The target was small ribosomal subunit protein bS20 from Bacteriovoracales: MANHKSAKKRIRQTEKRRTNNRWKTTRVRTQVKALRGLIEEGKKDEALKLLPVVQGLMDKLAKSSAMKKASAGRKVSRLAAQVSRLS

The starting antibody Fv, numbered sequentially along each chain, was: VH: QVELVQSGAEVKKPGESLKISCKGSGYTFTSYSIGWVRQAPGKGLEWMGIIYPGYSDTRYSPSFQGQVTISADKSISTAYLQWSSLKASDTAMYYCARIKWDDFDGAFGYWGQGTLVTVSS VL: DIALTQPASVSGSPGQSITISCTGTSSDVGYDLYVSWYQQHPGKAPKLMIYEDKRASSGVSNRFSGSKSGNTASLTISGLQAEDEADYYCSSYDFVNDIAVFGGGTKLTVL

Co-folded model of the target and the binder:
Amino acid sequence: MANHKSAKKRIRQTEKRRTNNRWKTTRVRTQVKALRGLIEEGKKDEALKLLPVVQGLMDKLAKSSAMKKASAGRKVSRLAAQVSRLS
Amino acid sequence: QVELVQSGAEVKKPGESLKISCKGSGYTFTSYSIGWVRQAPGKGLEWMGIIYPGYSDTRYSPSFQGQVTISADKSISTAYLQWSSLKASDTAMYYCARIKWDDFDGAFGYWGQGTLVTVSS
Amino acid sequence: DIALTQPASVSGSPGQSITISCTGTSSDVGYDLYVSWYQQHPGKAPKLMIYEDKRASSGVSNRFSGSKSGNTASLTISGLQAEDEADYYCSSYDFVNDIAVFGGGTKLTVL
Repeated sequence: MANHKSAKKRIRQTEKRRTNNRWKTTRVRTQVKALRGLIEEGKKDEALKLLPVVQGLMDKLAKSSAMKKASAGRKVSRLAAQVSRLS
Repeated sequence: QVELVQSGAEVKKPGESLKISCKGSGYTFTSYSIGWVRQAPGKGLEWMGIIYPGYSDTRYSPSFQGQVTISADKSISTAYLQWSSLKASDTAMYYCARIKWDDFDGAFGYWGQGTLVTVSS
Repeated sequence: DIALTQPASVSGSPGQSITISCTGTSSDVGYDLYVSWYQQHPGKAPKLMIYEDKRASSGVSNRFSGSKSGNTASLTISGLQAEDEADYYCSSYDFVNDIAVFGGGTKLTVL
């Protein structure tokens, strides 16, 4: 069993990691919602400009181990398909 | 308008296989995920899993992983839920439901009418 | 790992306002908690009422509203009517793992 100082250090490190991951996930979700709005309004040019931003944030989330790389790739591909269907 | 039509009620015996269906119309089938929800008699709703038909990309609740198979045939705009060997505890109402937006929020905006599955000897 | 706890039942009289709670666990890390609300009358499929604290469509009465404070989401029904008597479920979605859960459900009785 770790001593008292080691246990406190692990608790602080775990809380910092959870807060950082939540912040990264919130950023992704915010931009995905913005992209959804553009798709619903049929604004293809604006959606195409936002799509790389979403992809970049998804890649950062996958690198942080908050989300698996394959899952992040599939989410980006699904959004890209929706944008490409706009006329 | 978006419509989900499920196959009819089933009466089966333990050990039999079963595949029930959910046909989507009024939208682009491959662009929206379809989920399956179980409701045992007198009980609450249970999220079973979801499929994105465009890639046949499937996710299961941990409680249902390995217990059922979710699939889709995009040529006929139909999603499926199947059992290889039914148990009496599989007796329930089964709903299919489509995601309101394919933006990862998971809210089910459109629901099928339900398929009652009764498993008894 | 998300679990949602709802009261088993709630009651109110016509014209009153009632609130149904949906409380998540502290283990729902990695994303903001968003809760959707479903109404289910006996023998019918569920109907999405509230999505991201907004009415799911203009066809949902403005008597229904959603809110969130901390790890608790709330569905409020104002001007309670007999037709509101139903089961109500909250649901939350884990964006990272692509899985969802329903709360246990709340039976609303209109006295």

All structures and binding changes were computed predictions, not measurements.

The first mutant was H:Y55N + H:D105Y. On the binder's heavy chain, H:Tyr55 had rested against the target's Ser77, and H:Asp105 had formed a salt bridge with its Arg36. The pair greatly worsened predicted binding. No reliable pose emerged, perhaps because ring packing and charge pairing were removed together.

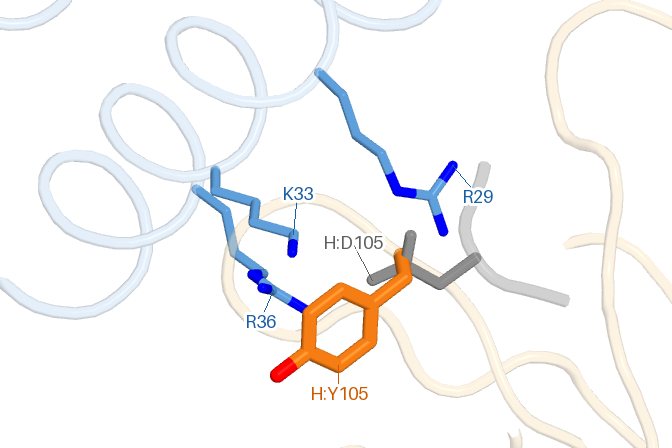
H:D105Y is overlaid on the earlier pose near Arg29, Lys33 and Arg36, with the old side chain gray, the new one orange and target residues blue. In every panel, a dashed line is a polar contact in that particular model; the text goes by what most predictions agree on, which may be fewer bonds.

H:Y52W + L:N97D replaced H:Tyr52, which lay against target Arg78, and the light chain's L:Asn97, which had no steady partner. Predicted affinity rose, making this the baseline. H:Trp52 packed against Arg74, L:Asp97 grazed Ala66, and L:Glu52 traded a salt bridge with Lys33 for one with Arg29. The broader ring may have suited arginine's flat, charged end, though neither edit was tested alone.

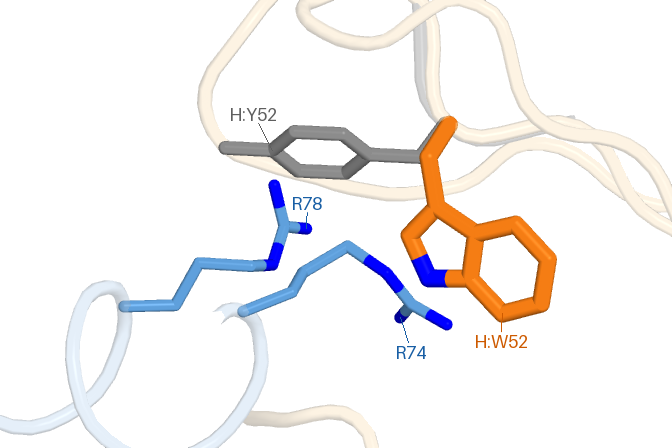
H:Y52W appears with Arg74 and Arg78, the old binder overlaid on the new pose.

H:W101D + L:D98E changed a tryptophan contacting Arg36, Glu40 and Gln82, and an aspartate bonded to Ser71, Arg74 and Lys75. Against the target, it made for an essentially unchanged binder in the model and was not kept. The pose shifted, with H:Asp101 brushing Arg78. L:Glu98 retained all three partners, suggesting that either acid could serve there.

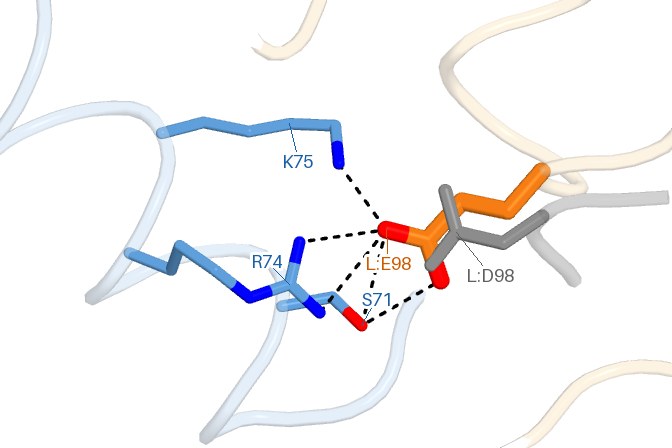
L:D98E is shown with Ser71, Arg74 and Lys75.

H:R59D + L:F95Q altered an arginine near the like-charged Lys68 and Arg74, and a ring touching Thr25, Val28, Arg29, Met67 and Lys75. With these edits, predicted binding was far weaker. The binder could not be placed reliably. A polar amide in that largely nonpolar patch plausibly cost more than any relief of repulsion returned.

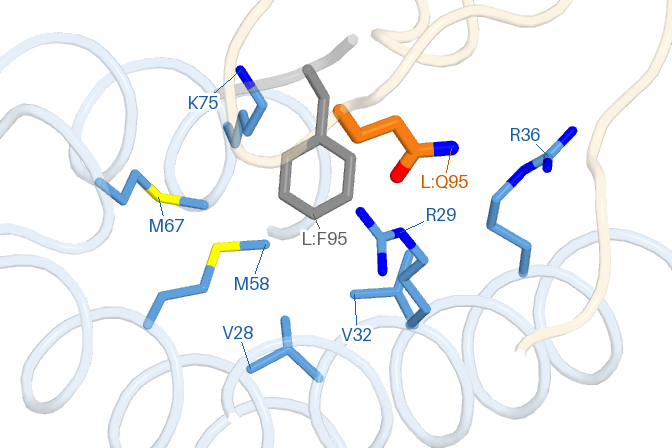
L:F95Q is shown among target residues including Val28, Met67 and Lys75.

H:W101D + L:V96I removed the tryptophan lying against Arg36 and Glu40 and enlarged a valine touching Met67. Carrying both, the binder was expected to outbind the baseline, and so replaced it. In a shifted pose, L:Ile96 reached Thr25, Leu61 and Met67, while H:Asp101 had no steady contact. H:Phe104 gained packing with Arg36 and H:Asp103 with Arg74, so the benefit may have come from resettling the whole interface.

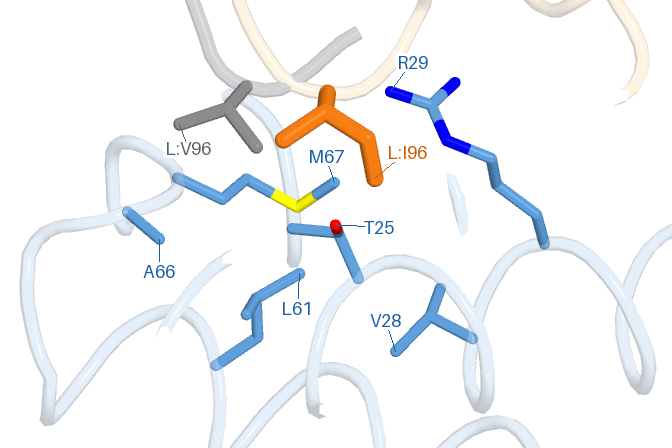
L:V96I is shown with neighbors including Thr25, Leu61 and Met67.

H:W52Y + L:I96V reverted the tryptophan on Arg74 and the isoleucine on Thr25, Leu61 and Met67. This form was predicted to grip far less tightly. It had no dependable pose; two smaller side chains may have left too little packing.

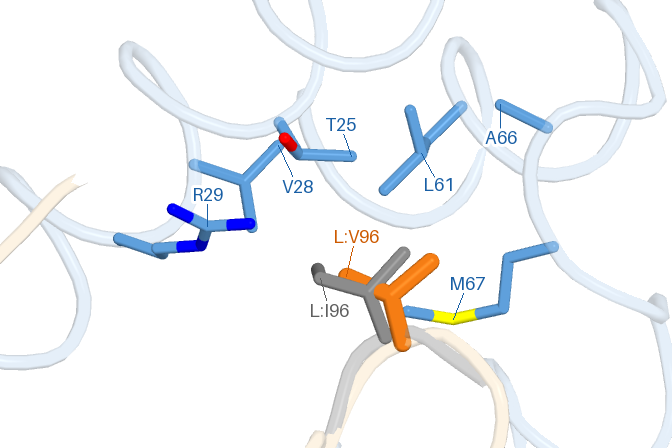
L:I96V is shown near Thr25, Leu61 and Met67.

Next came H:W52R + L:Y31F, at the ring on Arg74 and a tyrosine lying against Arg22 and Arg29. The pair sharply worsened computed binding, leaving the pose uncertain. An arginine facing Arg74 would be expected to repel it, although the missing tyrosine hydroxyl could also have mattered.

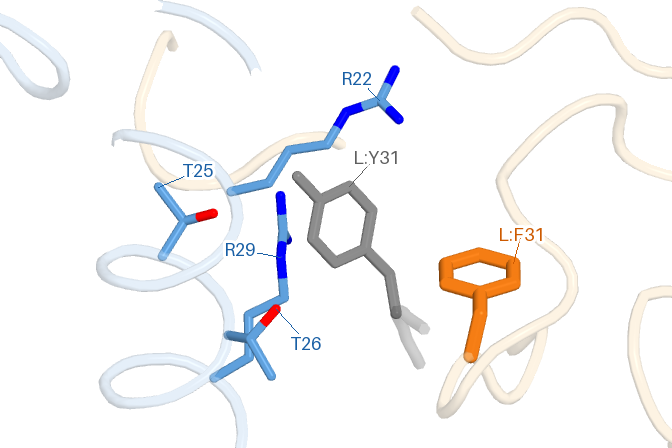
L:Y31F is overlaid on the earlier pose near Arg22 and Arg29.

H:Y55W + L:D32W replaced a tyrosine against Arg74 and an aspartate paired with Lys33. Predicted affinity sank below the baseline. H:Trp55 spread across Gly73, Arg74 and Ser77, but L:Trp32 found no lasting partner. The wider packing apparently did not repay the lost salt bridge.

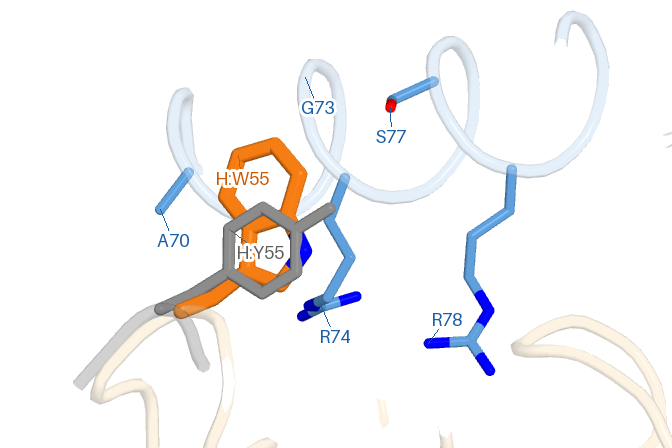
H:Y55W is shown near Gly73, Arg74 and Ser77.

H:W52D + L:Y31D put acids in place of the rings on Arg74 and on Arg22 and Arg29. In the model, this made for a far worse binder. The pose moved: H:Asp52 paired with Arg22, L:Asp31 skimmed Lys68, and H:Asp103 lost its packing against Arg74 and Lys75. Opposite charge alone seemed a poor substitute for aromatic surface against these arginines.

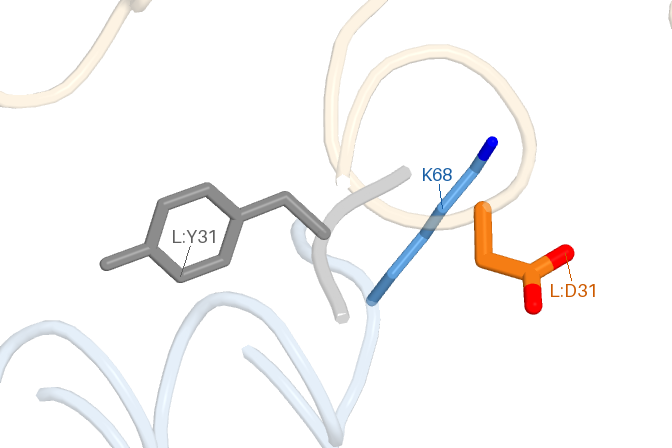
L:Y31D appears with Lys68, the old binder overlaid on the new pose.

H:R59F + H:F104Y changed an arginine resting on Lys68 and a phenylalanine nestled among Val32, Arg36, Met58, Lys75 and Leu79. With both, the modelled binder held much less tightly. In the altered pose, H:Tyr104 only grazed Arg36, and H:Phe59 made glancing contacts with Lys68, Ser71 and Arg74. The largely hydrophobic pocket probably disfavored a hydroxyl, which is costly to bury without a partner.

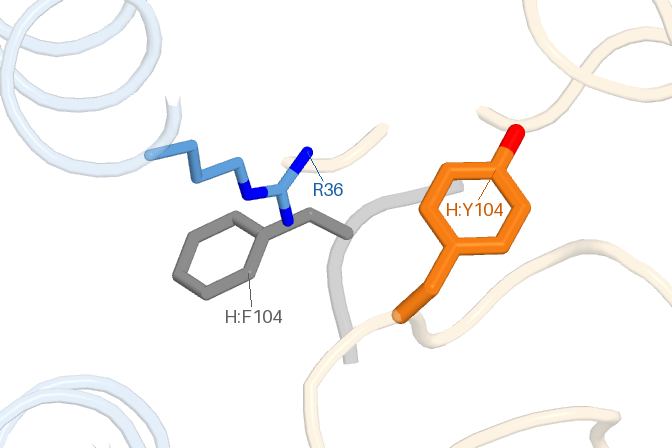
H:F104Y appears with Arg36, the old binder overlaid on the new pose.

H:R59K + H:D103K altered that same arginine on Lys68 and an aspartate bridging Arg74 and Arg78. With the pair included, the binder was expected to underperform the baseline. H:Lys59 had no steady contact, and H:Lys103 lay against Gln82 instead. Reversing a charge beside two target arginines was the likelier cause.

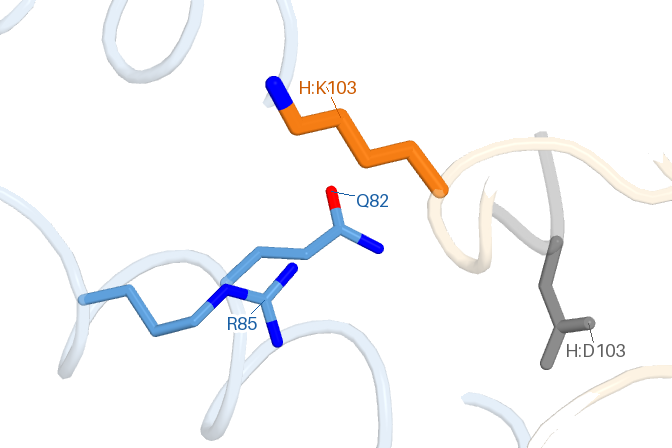
H:D103K appears with Gln82 and Arg85, the old binder overlaid on the new pose.

H:D57Y + L:Y34Q replaced an aspartate paired with Arg74 and a tyrosine hydrogen-bonded to Arg36. This form's predicted grip was far weaker. No trustworthy pose resulted, possibly because two heavily contacted arginines lost partners at once.

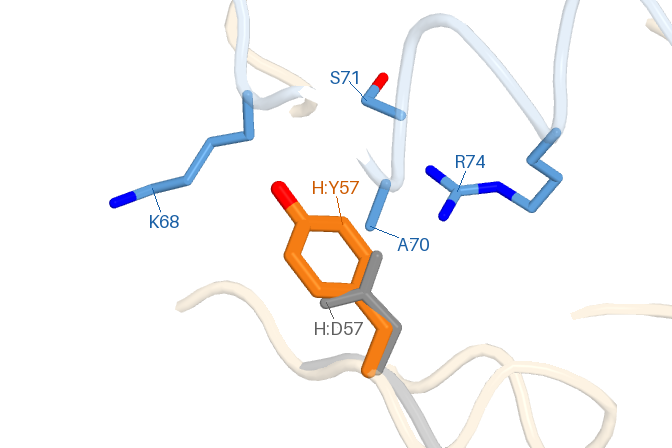
H:D57Y is overlaid on the earlier pose near Lys68, Ser71 and Arg74.

L:Y34L + L:I96V again changed the tyrosine bonded to Arg36, now with the isoleucine on Thr25, Leu61 and Met67. It left predicted binding about the same and was not adopted. L:Leu34 scarcely reached Arg36, and H:Asp105 lost its bridge there, while L:Val96 kept the isoleucine's partners and added Arg29. Neither replaced residue seemed essential, pointing to H:W52Y and H:D57Y as the likelier causes of their mutants' losses.

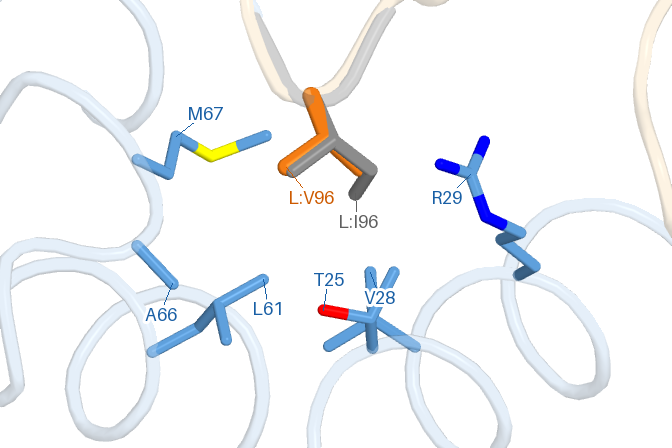
L:I96V is shown near Thr25, Arg29, Leu61 and Met67.

H:G106Y + L:I96V enlarged a glycine with no steady target contact and shortened the same isoleucine. Computed affinity fell far below the baseline. H:Tyr106 found no partner, L:Val96 no longer reached Leu61, and H:Asp103 moved its packing from Arg74 and Lys75 to Arg78. Since the valine had just been tolerated, the added bulk may have disturbed the heavy chain's third binding loop.

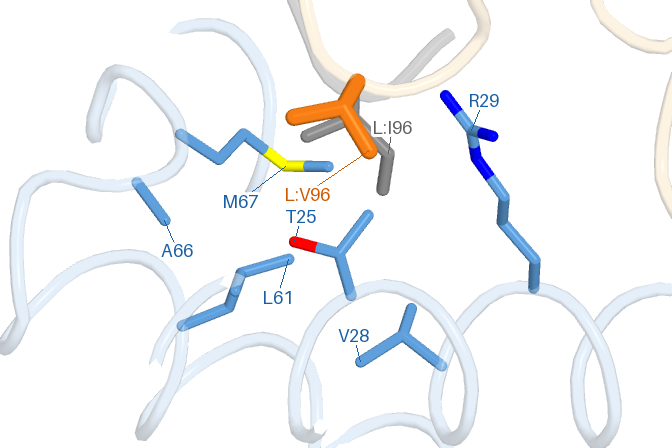
L:I96V is shown with surrounding residues including Thr25 and Met67.

H:F104M + L:D98S changed the ring in the Val32, Met58 and Leu79 pocket and the acid holding Ser71, Arg74 and Lys75. It made for a much poorer predicted binder, with no settled pose. Flexible methionine may have filled the pocket less well, and serine could not form salt bridges.

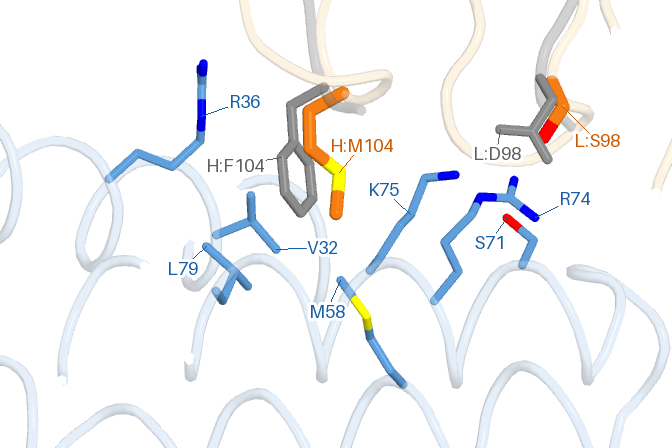
H:F104M + L:D98S is overlaid on the earlier pose near Val32, Met58, Arg74, Lys75 and Leu79.

H:W52Q + L:D98N substituted neutral amides for the ring on Arg74 and the acid bridging Arg74 and Lys75. With these, the binder appeared far weaker in the model. Its placement was unresolved, plausibly because Arg74 lost both aromatic cover and a countercharge.

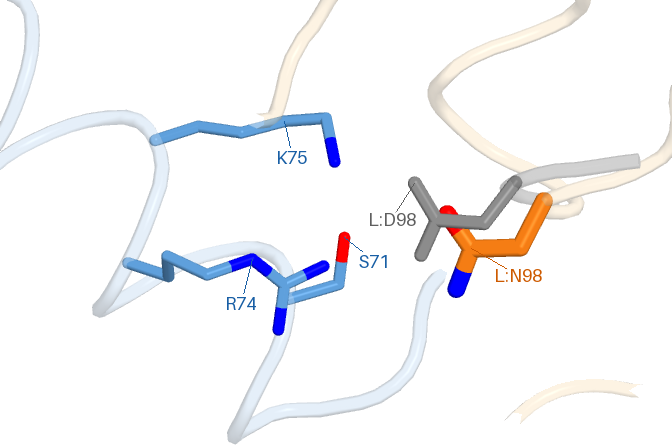
L:D98N is overlaid on the earlier pose beside Ser71, Arg74 and Lys75.

H:D57N + L:D94S neutralized aspartates paired with Arg74 and Arg29, respectively. Carrying these edits, the binder was expected to trail the baseline. H:Asn57 only brushed Ala70 and Arg74, as L:Ser94 did Arg29, suggesting that polarity could not replace charge at one or both sites.

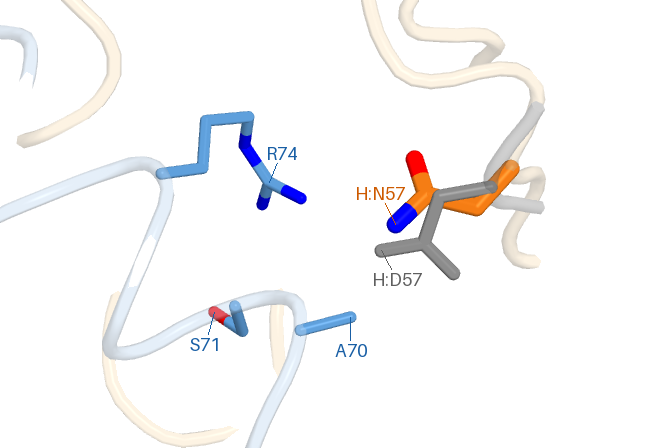
H:D57N is shown with Ala70, Ser71 and Arg74.

H:W52Y + H:D57G shrank the ring against Arg74 and removed an acid paired with it. This form was computed to grip far more loosely. No credible pose emerged, consistent with a dependence on enclosing Arg74.

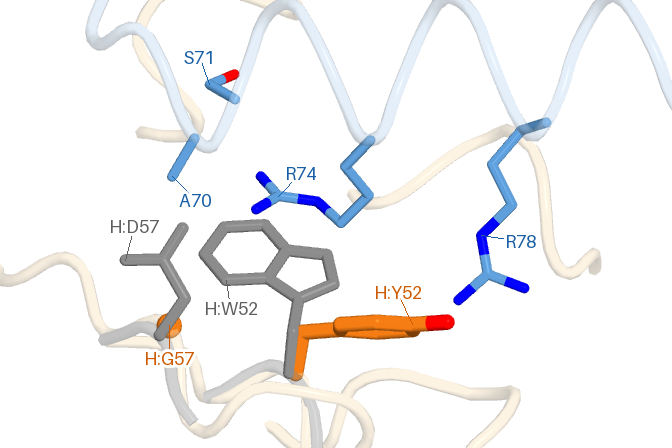
H:W52Y + H:D57G is overlaid on the earlier pose near Arg74 and Arg78.

The best design carried H:Y52W + H:W101D + L:V96I + L:N97D and was predicted to bind far better than the start: VH: QVELVQSGAEVKKPGESLKISCKGSGYTFTSYSIGWVRQAPGKGLEWMGIIWPGYSDTRYSPSFQGQVTISADKSISTAYLQWSSLKASDTAMYYCARIKDDDFDGAFGYWGQGTLVTVSS VL: DIALTQPASVSGSPGQSITISCTGTSSDVGYDLYVSWYQQHPGKAPKLMIYEDKRASSGVSNRFSGSKSGNTASLTISGLQAEDEADYYCSSYDFIDDIAVFGGGTKLTVL

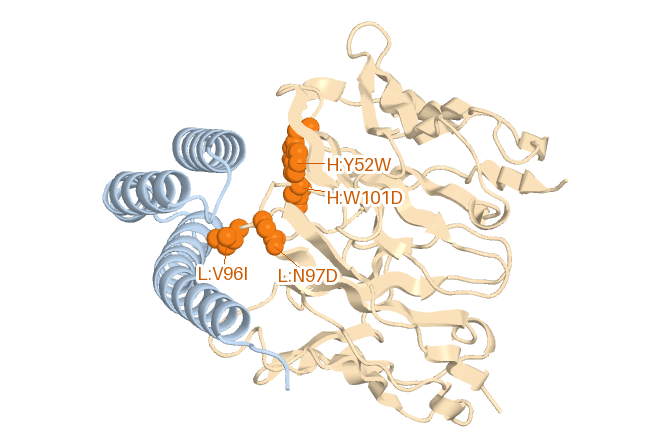
The final complex shows the target in pale blue, the binder in pale orange and the changed side chains as orange spheres.

Overall, the predictions favored a binder that met this positively charged surface with both acids and aromatic rings. Target Arg74 was the focus, with H:Trp52 and H:Tyr55 against it and H:Asp57, H:Asp103 and L:Asp98 supplying countercharge; glutamate also appeared acceptable at L:98. Further acids at L:94 and L:32 paired with Arg29 and Lys33, while H:Asp102, H:Asp105 and L:Glu52 shared Arg36.

The nonpolar patches favored phenylalanine at H:104, against Val32, Met58 and Leu79, and at L:95, against Val28, Val32 and Met67, with isoleucine or valine at L:96. H:101 did not need its tryptophan, and L:34 tolerated leucine.

The predictions disfavored replacing H:Trp52, neutralizing or reversing the paired acids, making either phenylalanine more polar, and adding bulk at H:Gly106. Because every mutant carried two edits, these preferences for individual positions remained inferences.